Interviewer: The target is a heat-shock protein from Alphaproteobacteria: MKVFHVSIISKKTLSANHNRLDKWLWHARFFRTRGLAQQLCKKQIIRVNGVRVIKANTTIKKDDILTFPKGNKIIVIKIIEIPKTRLSAKNSISLFEEVKL

The starting binder is a nanobody, numbered sequentially along its chain: QVQLQESGGGLVQAGGSLRLSCTASGRTFSTNAMGWFRQAPGKEREFVATVTAFIGMTDYADSVKGRFTISRDNAKNTVYLQMNSLKPEDTAVYYCAAKDRRYRNYLNPSYYWGQGTQVTVSS

Structure prediction before any mutation:
């Protein structure tokens, strides 16, 4: 197998619905609805690994660092897990780790 | 090397209130998410509430939402559970938990556990 086949498979697998930033923010319970998460992504105030996000369907991966404002604080978190379905309240906190500034 | 010590349990009539406290010794948990779980006789330990370290986000089991409030005081290395409108179904041993941040990145998180405190709600 050459790089071409691996690249194609990786893109299709990684770009599936469950890898979206807006969906993940909703799964992690930062926003009550996916619509609110999508609106915040479109305001271009979220950074992924320091790079400002312009699309709500931005693909994220494990160990990505998200930075965004919430209230009077700047939230910095590391993505630990990307679930395929929305988890219960008890499990959603395990989706990320807080990073102290 | 870490100990979580719960206090504030006891016997209370239905409709009453209790406030549980959990203080860590041997280390601080100011960077850890904290929570409460409970176990009734003959049942599995179940989630009650959690609070994040810096953001202050809270979450609750559906069975206690609106009646219980979790909070934390990082300066005192203490987490609290205010339990209001208690029901006989809330009778259980309540355990304080601190999320283990070492090498735990799975759907099944690991916790440091306290020894538990008994809460009994009479009819």
């Amino acid at each position: 197998m050459k790089v071409f086949h691996v690249s194609i498979i990786s893109k299709k697998t990684l770009s599936a619905n469950h890898n979206r930033l807006d969906k993940w923010l909703w799964h992690a319970r930062f926003f009550r609805t996916r619509g609110l998460a999508q609106q915040l992504c479109k305001k271009q105030i979220i950074r992924v690994n320091g790079v400002r996000v312009i699309k709500a369907n931005t693909t994220i991966k494990k160990d990505d660092i998200l930075t965004f404002p919430k209230g009077n604080k700047i939230i910095v978190i590391k993505i630990i897990e990307i679930p395929k379905t929305r988890l219960s309240a008890k499990n959603s906190i395990s989706l990320f780790e807080e990073v102290k500034l | 090397q870490v100990q979580l010590q719960e206090s504030g349990g006891g016997l209370v009539q239905a409709g009453g209130s209790l406030r549980l406290s959990c203080t860590a010794s041997g280390r601080t948990f100011s960077t850890n998410a904290m929570g409460w779980f409970r176990q009734a006789p003959g049942k599995e330990r179940e989630f009650v509430a959690t609070v994040t370290a810096f953001i202050g986000m809270t979450d609750y089991a559906d069975s206690v939402k609106g009646r219980f409030t979790i909070s934390r005081d990082n300066a005192k290395n203490t987490v609290y559970l205010q339990m209001n409108s208690l029901k006989p179904e809330d009778t259980a041993v309540y355990y304080c938990a601190a999320k283990d941040r070492r090498y735990r990145n799975y759907l099944n998180p690991s916790y440091y556990w306290g020894q538990g405190t008994q809460v009994t709600v009479s009819s």

Designer: Every structure here is modelled, and every verdict on binding is a prediction from the modelled interface, with nothing measured.

Interviewer: In the binder's CDR2, Thr52 rests on target Ile93, while Ile55 lies against target Phe30, Ile75 and Glu98 and makes a backbone hydrogen bond to Glu98. Is p.Thr52Ser with p.Ile55Val predicted to be favourable?

Designer: No, unfavourable. The candidate has no reliable pose. Each side chain loses a carbon, which may loosen the packing.

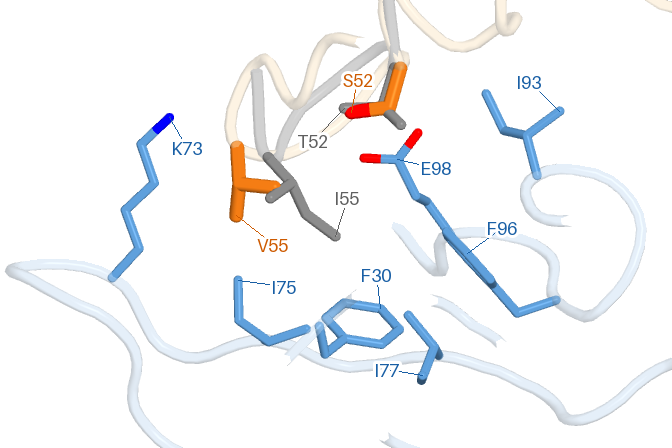
Replacements p.Thr52Ser and p.Ile55Val overlaid on the earlier pose near target Phe30, Ile75 and Ile93, with old side chains gray, new ones orange and target residues blue. Here and below, any dashes link polar atoms that lie close in one sampled model; the description keeps to bonds found in a majority of the models.

Interviewer: Binder Phe54 touches target Glu98 and Lys100, with backbone bonds to Lys73 and Glu98. What consequence do p.Phe54Tyr and p.Ile55Gly have?

Designer: Predicted binding is about unchanged, so the starting design stays. With no dependable pose, contacts cannot explain why.

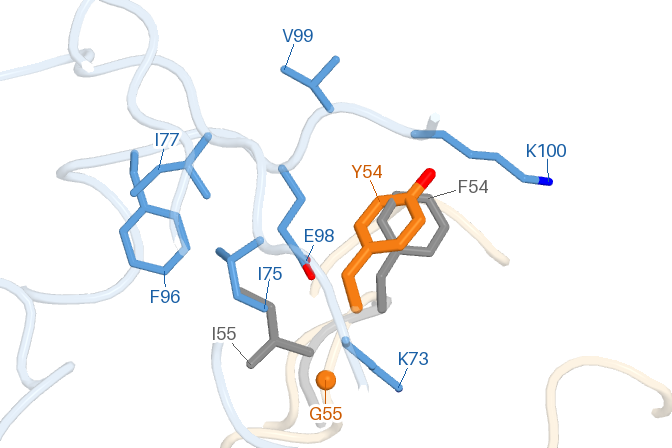
Replacements p.Phe54Tyr and p.Ile55Gly overlaid on the earlier pose near target Ile75, Glu98 and Lys100.

Interviewer: Binder Ala53 makes a backbone bond to target Glu98. Does p.Thr52Lys with p.Ala53Asp leave binding intact?

Designer: No, predicted binding suffers, and the placement is uncertain. Lysine may fit poorly by target Ile93, or aspartate may repel Glu98.

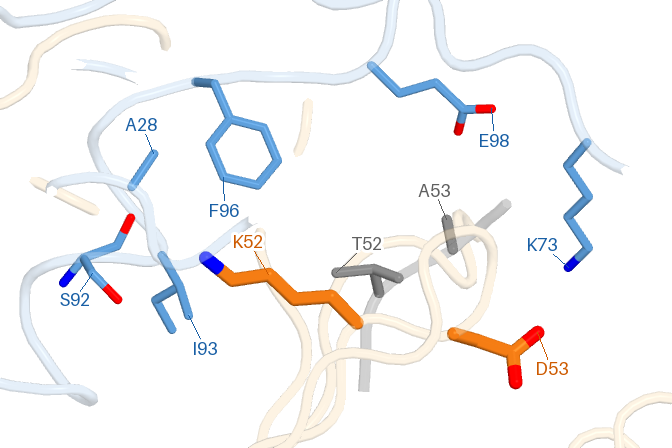
Replacements p.Thr52Lys and p.Ala53Asp near target Ile93, Phe96 and Glu98.

Interviewer: Is p.Phe54Val alone favourable, at the ring lying against target Glu98 and Lys100?

Designer: No, the prediction is unfavourable, with no settled pose. In this background, valine may cover too little surface.

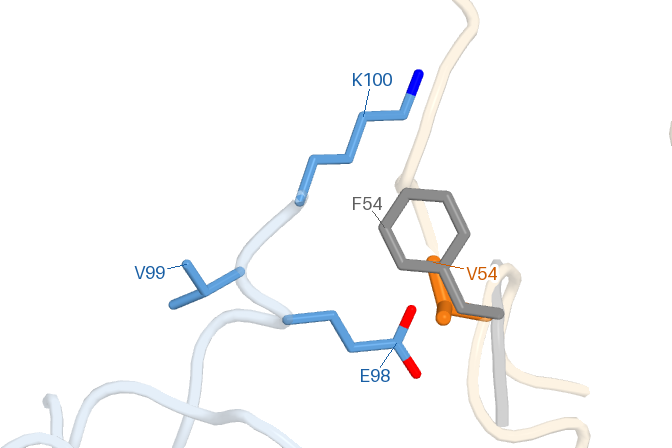
Replacement p.Phe54Val near target Glu98, Val99 and Lys100.

Interviewer: In CDR3, binder Lys99 touches target Ser94. What follows from p.Lys99Tyr together with p.Ile55Phe, beside target Phe30 and Ile75?

Designer: Predicted binding becomes far stronger, making this the best design so far. Phe55 covers target Ile75, Val76 and Glu98, with backbone bonds to Lys73 and Glu98, while Tyr99 keeps the Ser94 contact. Binder Thr52 gains a hydrogen bond to Glu98, and Met57 reaches Ile75 and Glu98. The larger ring plausibly seats CDR2 against the target's strands, though either replacement could contribute.

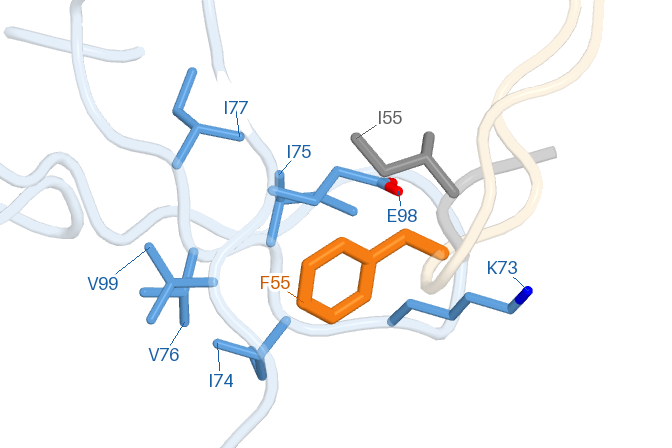
Replacement p.Ile55Phe near target Lys73, Ile75, Val76 and Glu98.

Interviewer: Binder Ala33 grazes target Ile93, and Met57 contacts target Phe30, Ile75, Phe96 and Glu98. Does binding survive p.Ala33Pro, p.Phe55Gly and p.Met57Arg?

Designer: No, it is predicted to be far weaker, and no trustworthy pose emerges. Losing the ring, putting charge in a greasy patch and constraining CDR1 could each hurt.

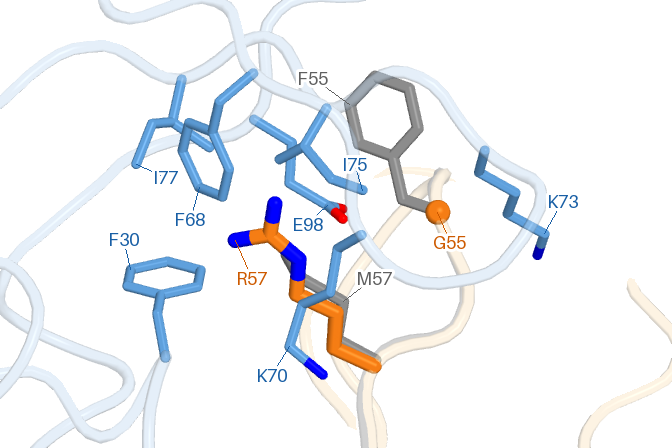
Replacements p.Phe55Gly and p.Met57Arg overlaid on the earlier pose near target Phe30, Ile75 and Glu98.

Interviewer: Binder Tyr99 leans on target Ser94. Is p.Tyr99Ser favourable?

Designer: No, it is predicted to be unfavourable. Serine holds no steady contact, probably because it is too short to reach the target's helix.

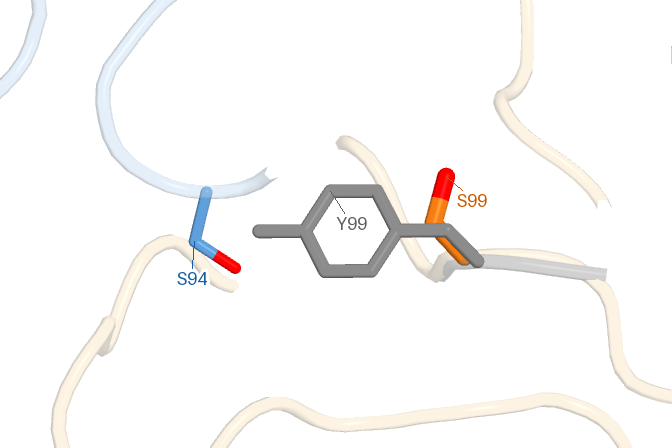
Replacement p.Tyr99Ser near target Ser94.

Interviewer: In CDR3, binder Arg104 touches target Ile80 and forms a salt bridge with Glu97. What do p.Phe55Gly, p.Met57Phe and p.Arg104Pro do together?

Designer: Modelled binding weakens. Gly55 keeps the backbone bonds but loses the packing, Phe57 meets target Arg29, Phe30 and Phe96, and Pro104 retains only Ile80. Binder Ala53 loses its bond to Glu98, while Gly56 gains one. Neither 55 nor 57 now covers target Ile75, which may be part of the cost.

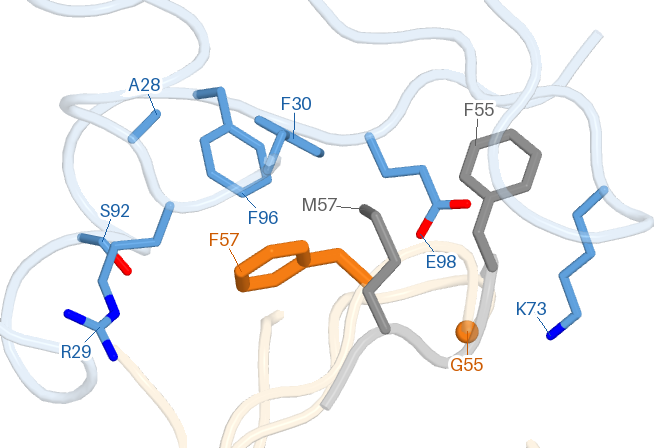
Replacements p.Phe55Gly and p.Met57Phe near target Arg29, Phe30, Phe96 and Glu98.

Interviewer: Binder Phe54 still lies against target Glu98 and Lys100, Gly56 skims Lys73 and Glu98, and Leu107 in CDR3 skims Asn91. Do p.Phe54Val, p.Gly56His and p.Leu107Asn leave binding intact?

Designer: Yes, and the prediction improves, so this becomes the best design so far. Val54 keeps the same contacts, and His56 and Asn107 stay peripheral, leaving the gain unexplained. Valine hurt on its own earlier, so its effect may depend on its neighbours.

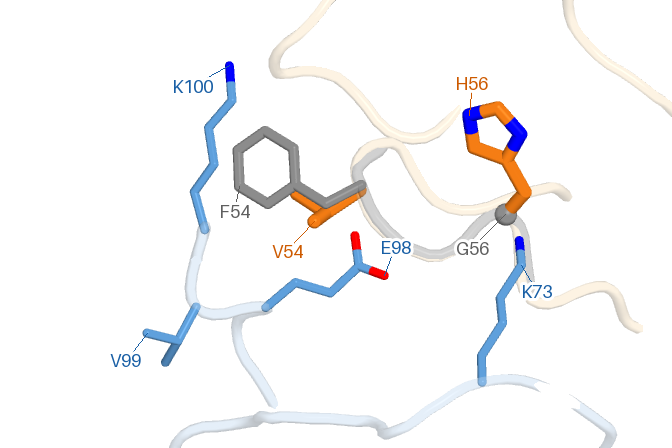
Replacements p.Phe54Val and p.Gly56His near target Lys73, Glu98 and Lys100.

Interviewer: Binder Phe55 now also reaches target Leu101. Is it favourable to combine p.Phe55Gly with p.His56Gly and p.Asn107Gly at those two peripheral sites?

Designer: No, the prediction is strongly unfavourable, without a credible pose. The missing ring is the likeliest cause, though extra glycines may also slacken the loops.

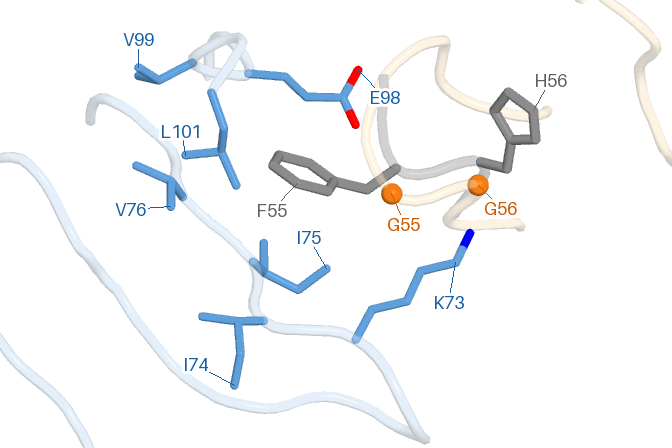
Replacements p.Phe55Gly and p.His56Gly overlaid on the earlier pose near target Ile75, Val76, Glu98 and Leu101.

Interviewer: Binder Asp59 forms a salt bridge with target Arg29 and touches Ala89. What is the effect of p.Phe55Asn with p.Asp59Lys?

Designer: Binding is expected to be much weaker. Asn55 keeps Ile75 and adds a hydrogen bond to Glu98, but loses Val76 and Leu101. Lys59 bonds to target Ser92 and the Ala28 backbone, yet puts a positive charge beside Arg29. The new bonds apparently cannot repay the lost packing and salt bridge.

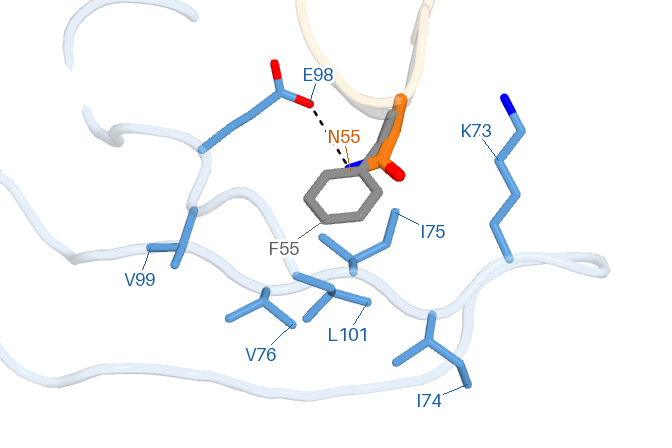
Replacement p.Phe55Asn near target Ile75, Val76, Glu98 and Leu101.

Interviewer: Binder Asn107 only brushes target Asn91. Does p.Asn107Gln leave binding intact?

Designer: Yes, essentially untouched in the prediction, and Asn107 stays. Glutamine is equally marginal there, so its extra length seems to matter little.

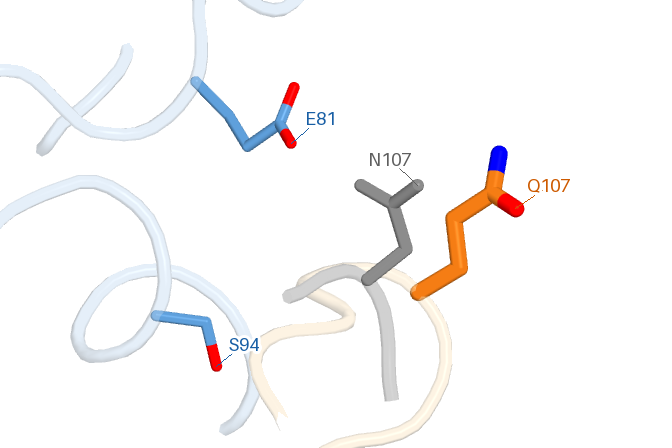
Replacement p.Asn107Gln near target Glu81 and Ser94.

Interviewer: Binder Val54 contacts target Glu98 and Lys100. Is p.Val54Tyr with p.Phe55Gly a favourable change?

Designer: No, it is modelled as far worse. Tyr54 adds target Val99 and binder His56 bonds to Glu98, but Gly55 hardly meets the target and Ala53 loses its backbone bond. A ring at 54 seems unable to stand in for one at 55.

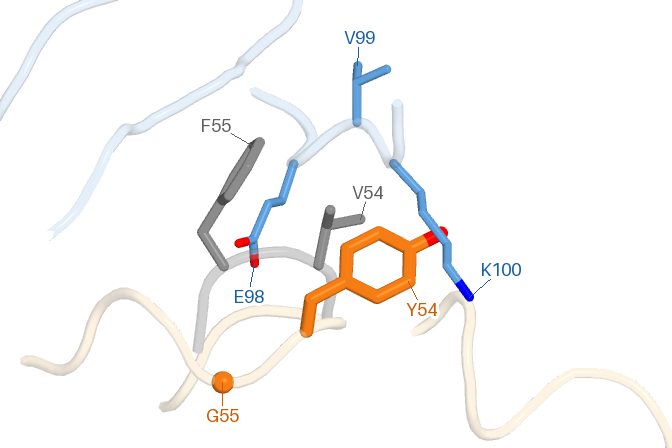
Replacements p.Val54Tyr and p.Phe55Gly near target Glu98, Val99 and Lys100, with the old binder laid onto the new pose.

Interviewer: What consequence does p.Phe55Thr alone have, where the ring spans target Ile75, Val76, Glu98 and Leu101?

Designer: Predicted binding falls sharply. Threonine touches Ile75 and hydrogen-bonds to Glu98, but loses Val76, Leu101 and the backbone bond to Lys73. Binder Thr52 and Met57 also stop packing against Glu98, suggesting that the ring supports its neighbours.

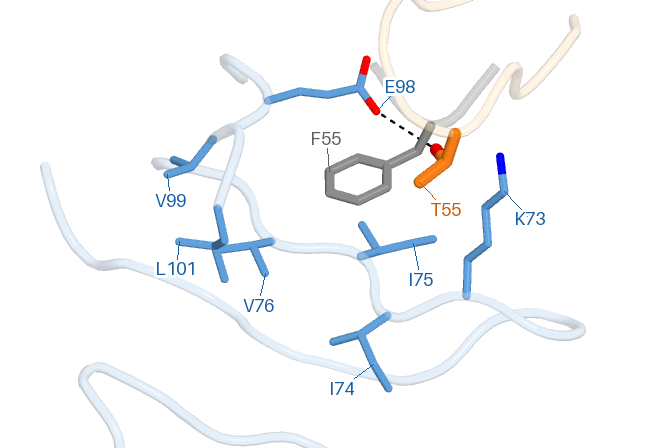
Replacement p.Phe55Thr near target Lys73, Ile75, Val76 and Glu98.

Interviewer: In CDR3, binder Tyr111 makes glancing contact with target Lys90 and Ile93. Does p.Tyr111Phe preserve binding?

Designer: Yes, and it improves the prediction, giving the best design so far. Phe111 settles against Lys90, as does binder Pro109. Tyr99 bonds to the Lys90 backbone, and Thr50 meets Ile93. Removing the hydroxyl may let the ring sit closer to the lysine's hydrocarbon stem.

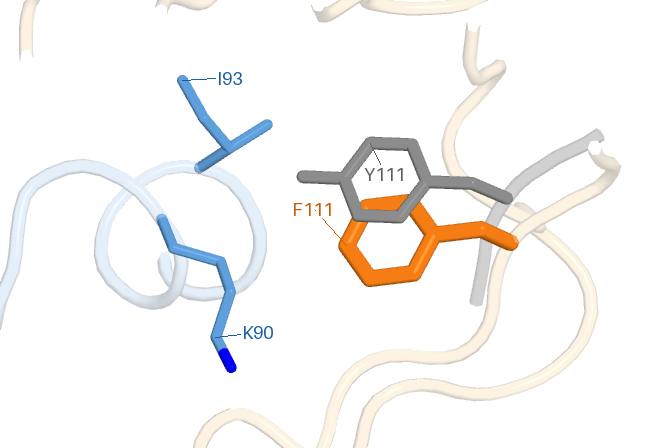
Replacement p.Tyr111Phe near target Lys90 and Ile93.

Interviewer: Binder Thr52 now touches target Phe96 and bonds to Glu98, and Tyr99 touches Ile93 while bonding to Lys90. Arg104 touches target Ile80 and bonds to the backbone of Ser94 and Phe96. Are p.Thr52Leu, p.Tyr99Trp and p.Arg104Leu favourable?

Designer: No, they are predicted to be very unfavourable, and the pose is unresolved. All three alter hydrogen-bonding side chains, and the added bulk at 52 and 99 may crowd the interface.

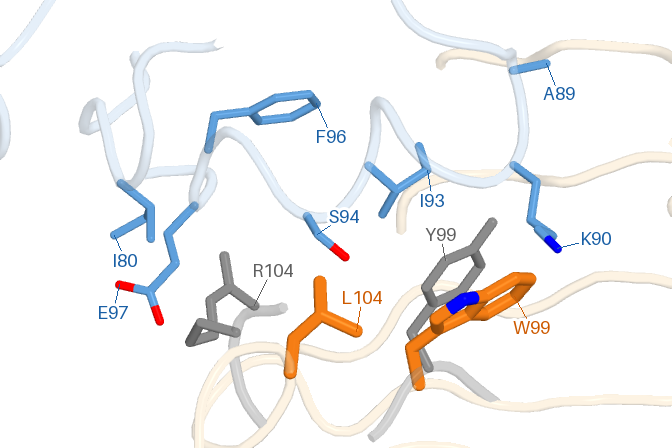
Replacements p.Tyr99Trp and p.Arg104Leu overlaid on the earlier pose near target Ile80, Lys90, Ser94 and Phe96.

Interviewer: What does p.Arg104Asn alone do, given those same arginine contacts?

Designer: Predicted binding is about the same, and Arg104 stays. Asparagine touches and hydrogen-bonds to target Ser94, giving up Ile80 and Phe96, while binder Pro109 loses Lys90. The positive charge therefore looks dispensable.

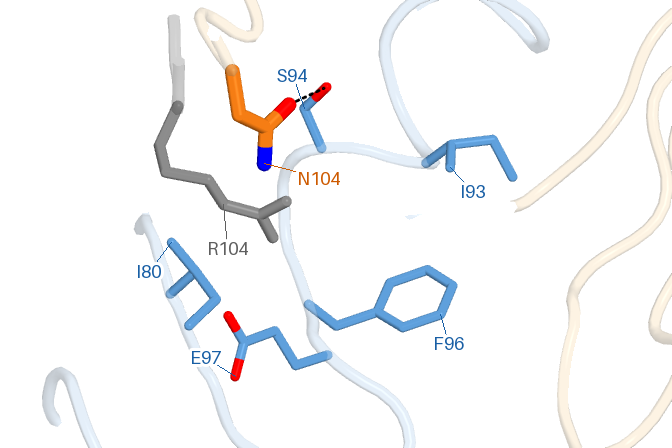
Replacement p.Arg104Asn near target Ile80, Ser94 and Phe96.

Interviewer: Binder Phe55 covers target Ile75, Val76 and Glu98 here. Does p.Phe55Gly by itself leave binding intact?

Designer: No, it severely impairs predicted binding, and no convincing pose remains. This isolates the ring's importance. Glycine cost nothing apparent alongside Tyr54 in the starting design, perhaps because Ile55 contributed less to begin with.

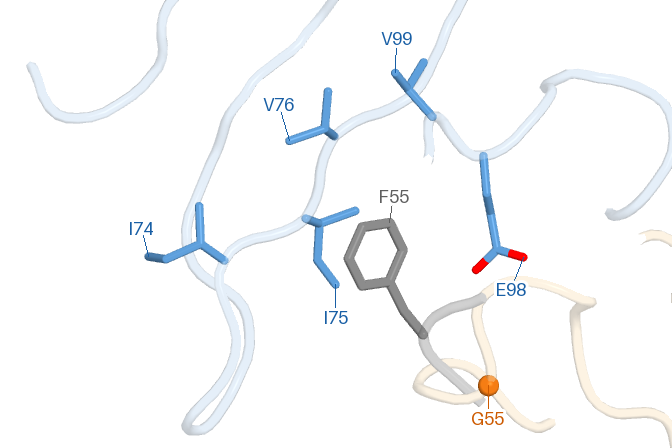
Replacement p.Phe55Gly overlaid on the earlier pose near target Ile75, Val76 and Glu98.

Interviewer: Binder Phe111 rests against target Lys90. Is p.Phe111Ile favourable?

Designer: No, the prediction is unfavourable. Isoleucine scarcely reaches Lys90, although binder Ala33 and Thr52 pick up target Ile93. A flat ring probably fits along the lysine better than a branched chain.

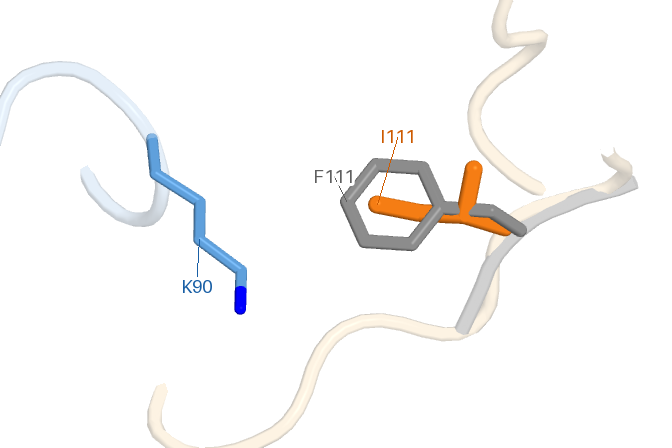
Replacement p.Phe111Ile near target Lys90.

Interviewer: Which design is best overall?

Designer: The one carrying p.Phe54Val, p.Ile55Phe, p.Gly56His, p.Lys99Tyr, p.Leu107Asn and p.Tyr111Phe. It has a confidently modelled interface and is predicted to bind far better than the start: QVQLQESGGGLVQAGGSLRLSCTASGRTFSTNAMGWFRQAPGKEREFVATVTAVFHMTDYADSVKGRFTISRDNAKNTVYLQMNSLKPEDTAVYYCAAYDRRYRNYNNPSFYWGQGTQVTVSS

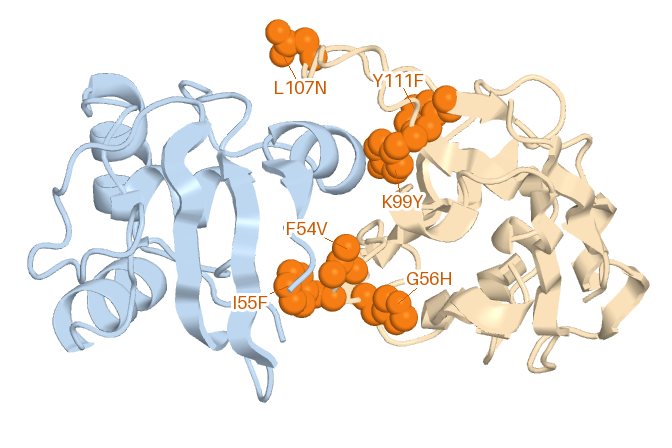
The whole final complex, with the target pale blue, the binder pale orange and side chains that differ from the start as orange spheres.

Interviewer: What does this target want from a binder?

Designer: Along the target's strands, the predictions favour phenylalanine at binder 55 over Ile75 and Val76, with the CDR2 backbone bonded to Lys73 and Glu98. Along its helix, they favour Tyr99 reaching Ile93 and the Lys90 backbone, and a ring without a hydroxyl at 111 against Lys90.

The model also keeps the small, polar Thr52 at target Glu98, hydrophobic Met57 by Phe30 and Phe96, and acidic Asp59 opposite Arg29, though none was changed alone. Binder Phe37 and Phe47 flank target Lys90, and Tyr106 covers target Pro83, Leu87 and Leu95, all without being varied. Positions 104 and 107 accept the other polar residues tried singly.

The predictions argue against trading the ring at 55 for a small or polar residue, even one that adds a hydrogen bond, and against serine at 99 or isoleucine at 111.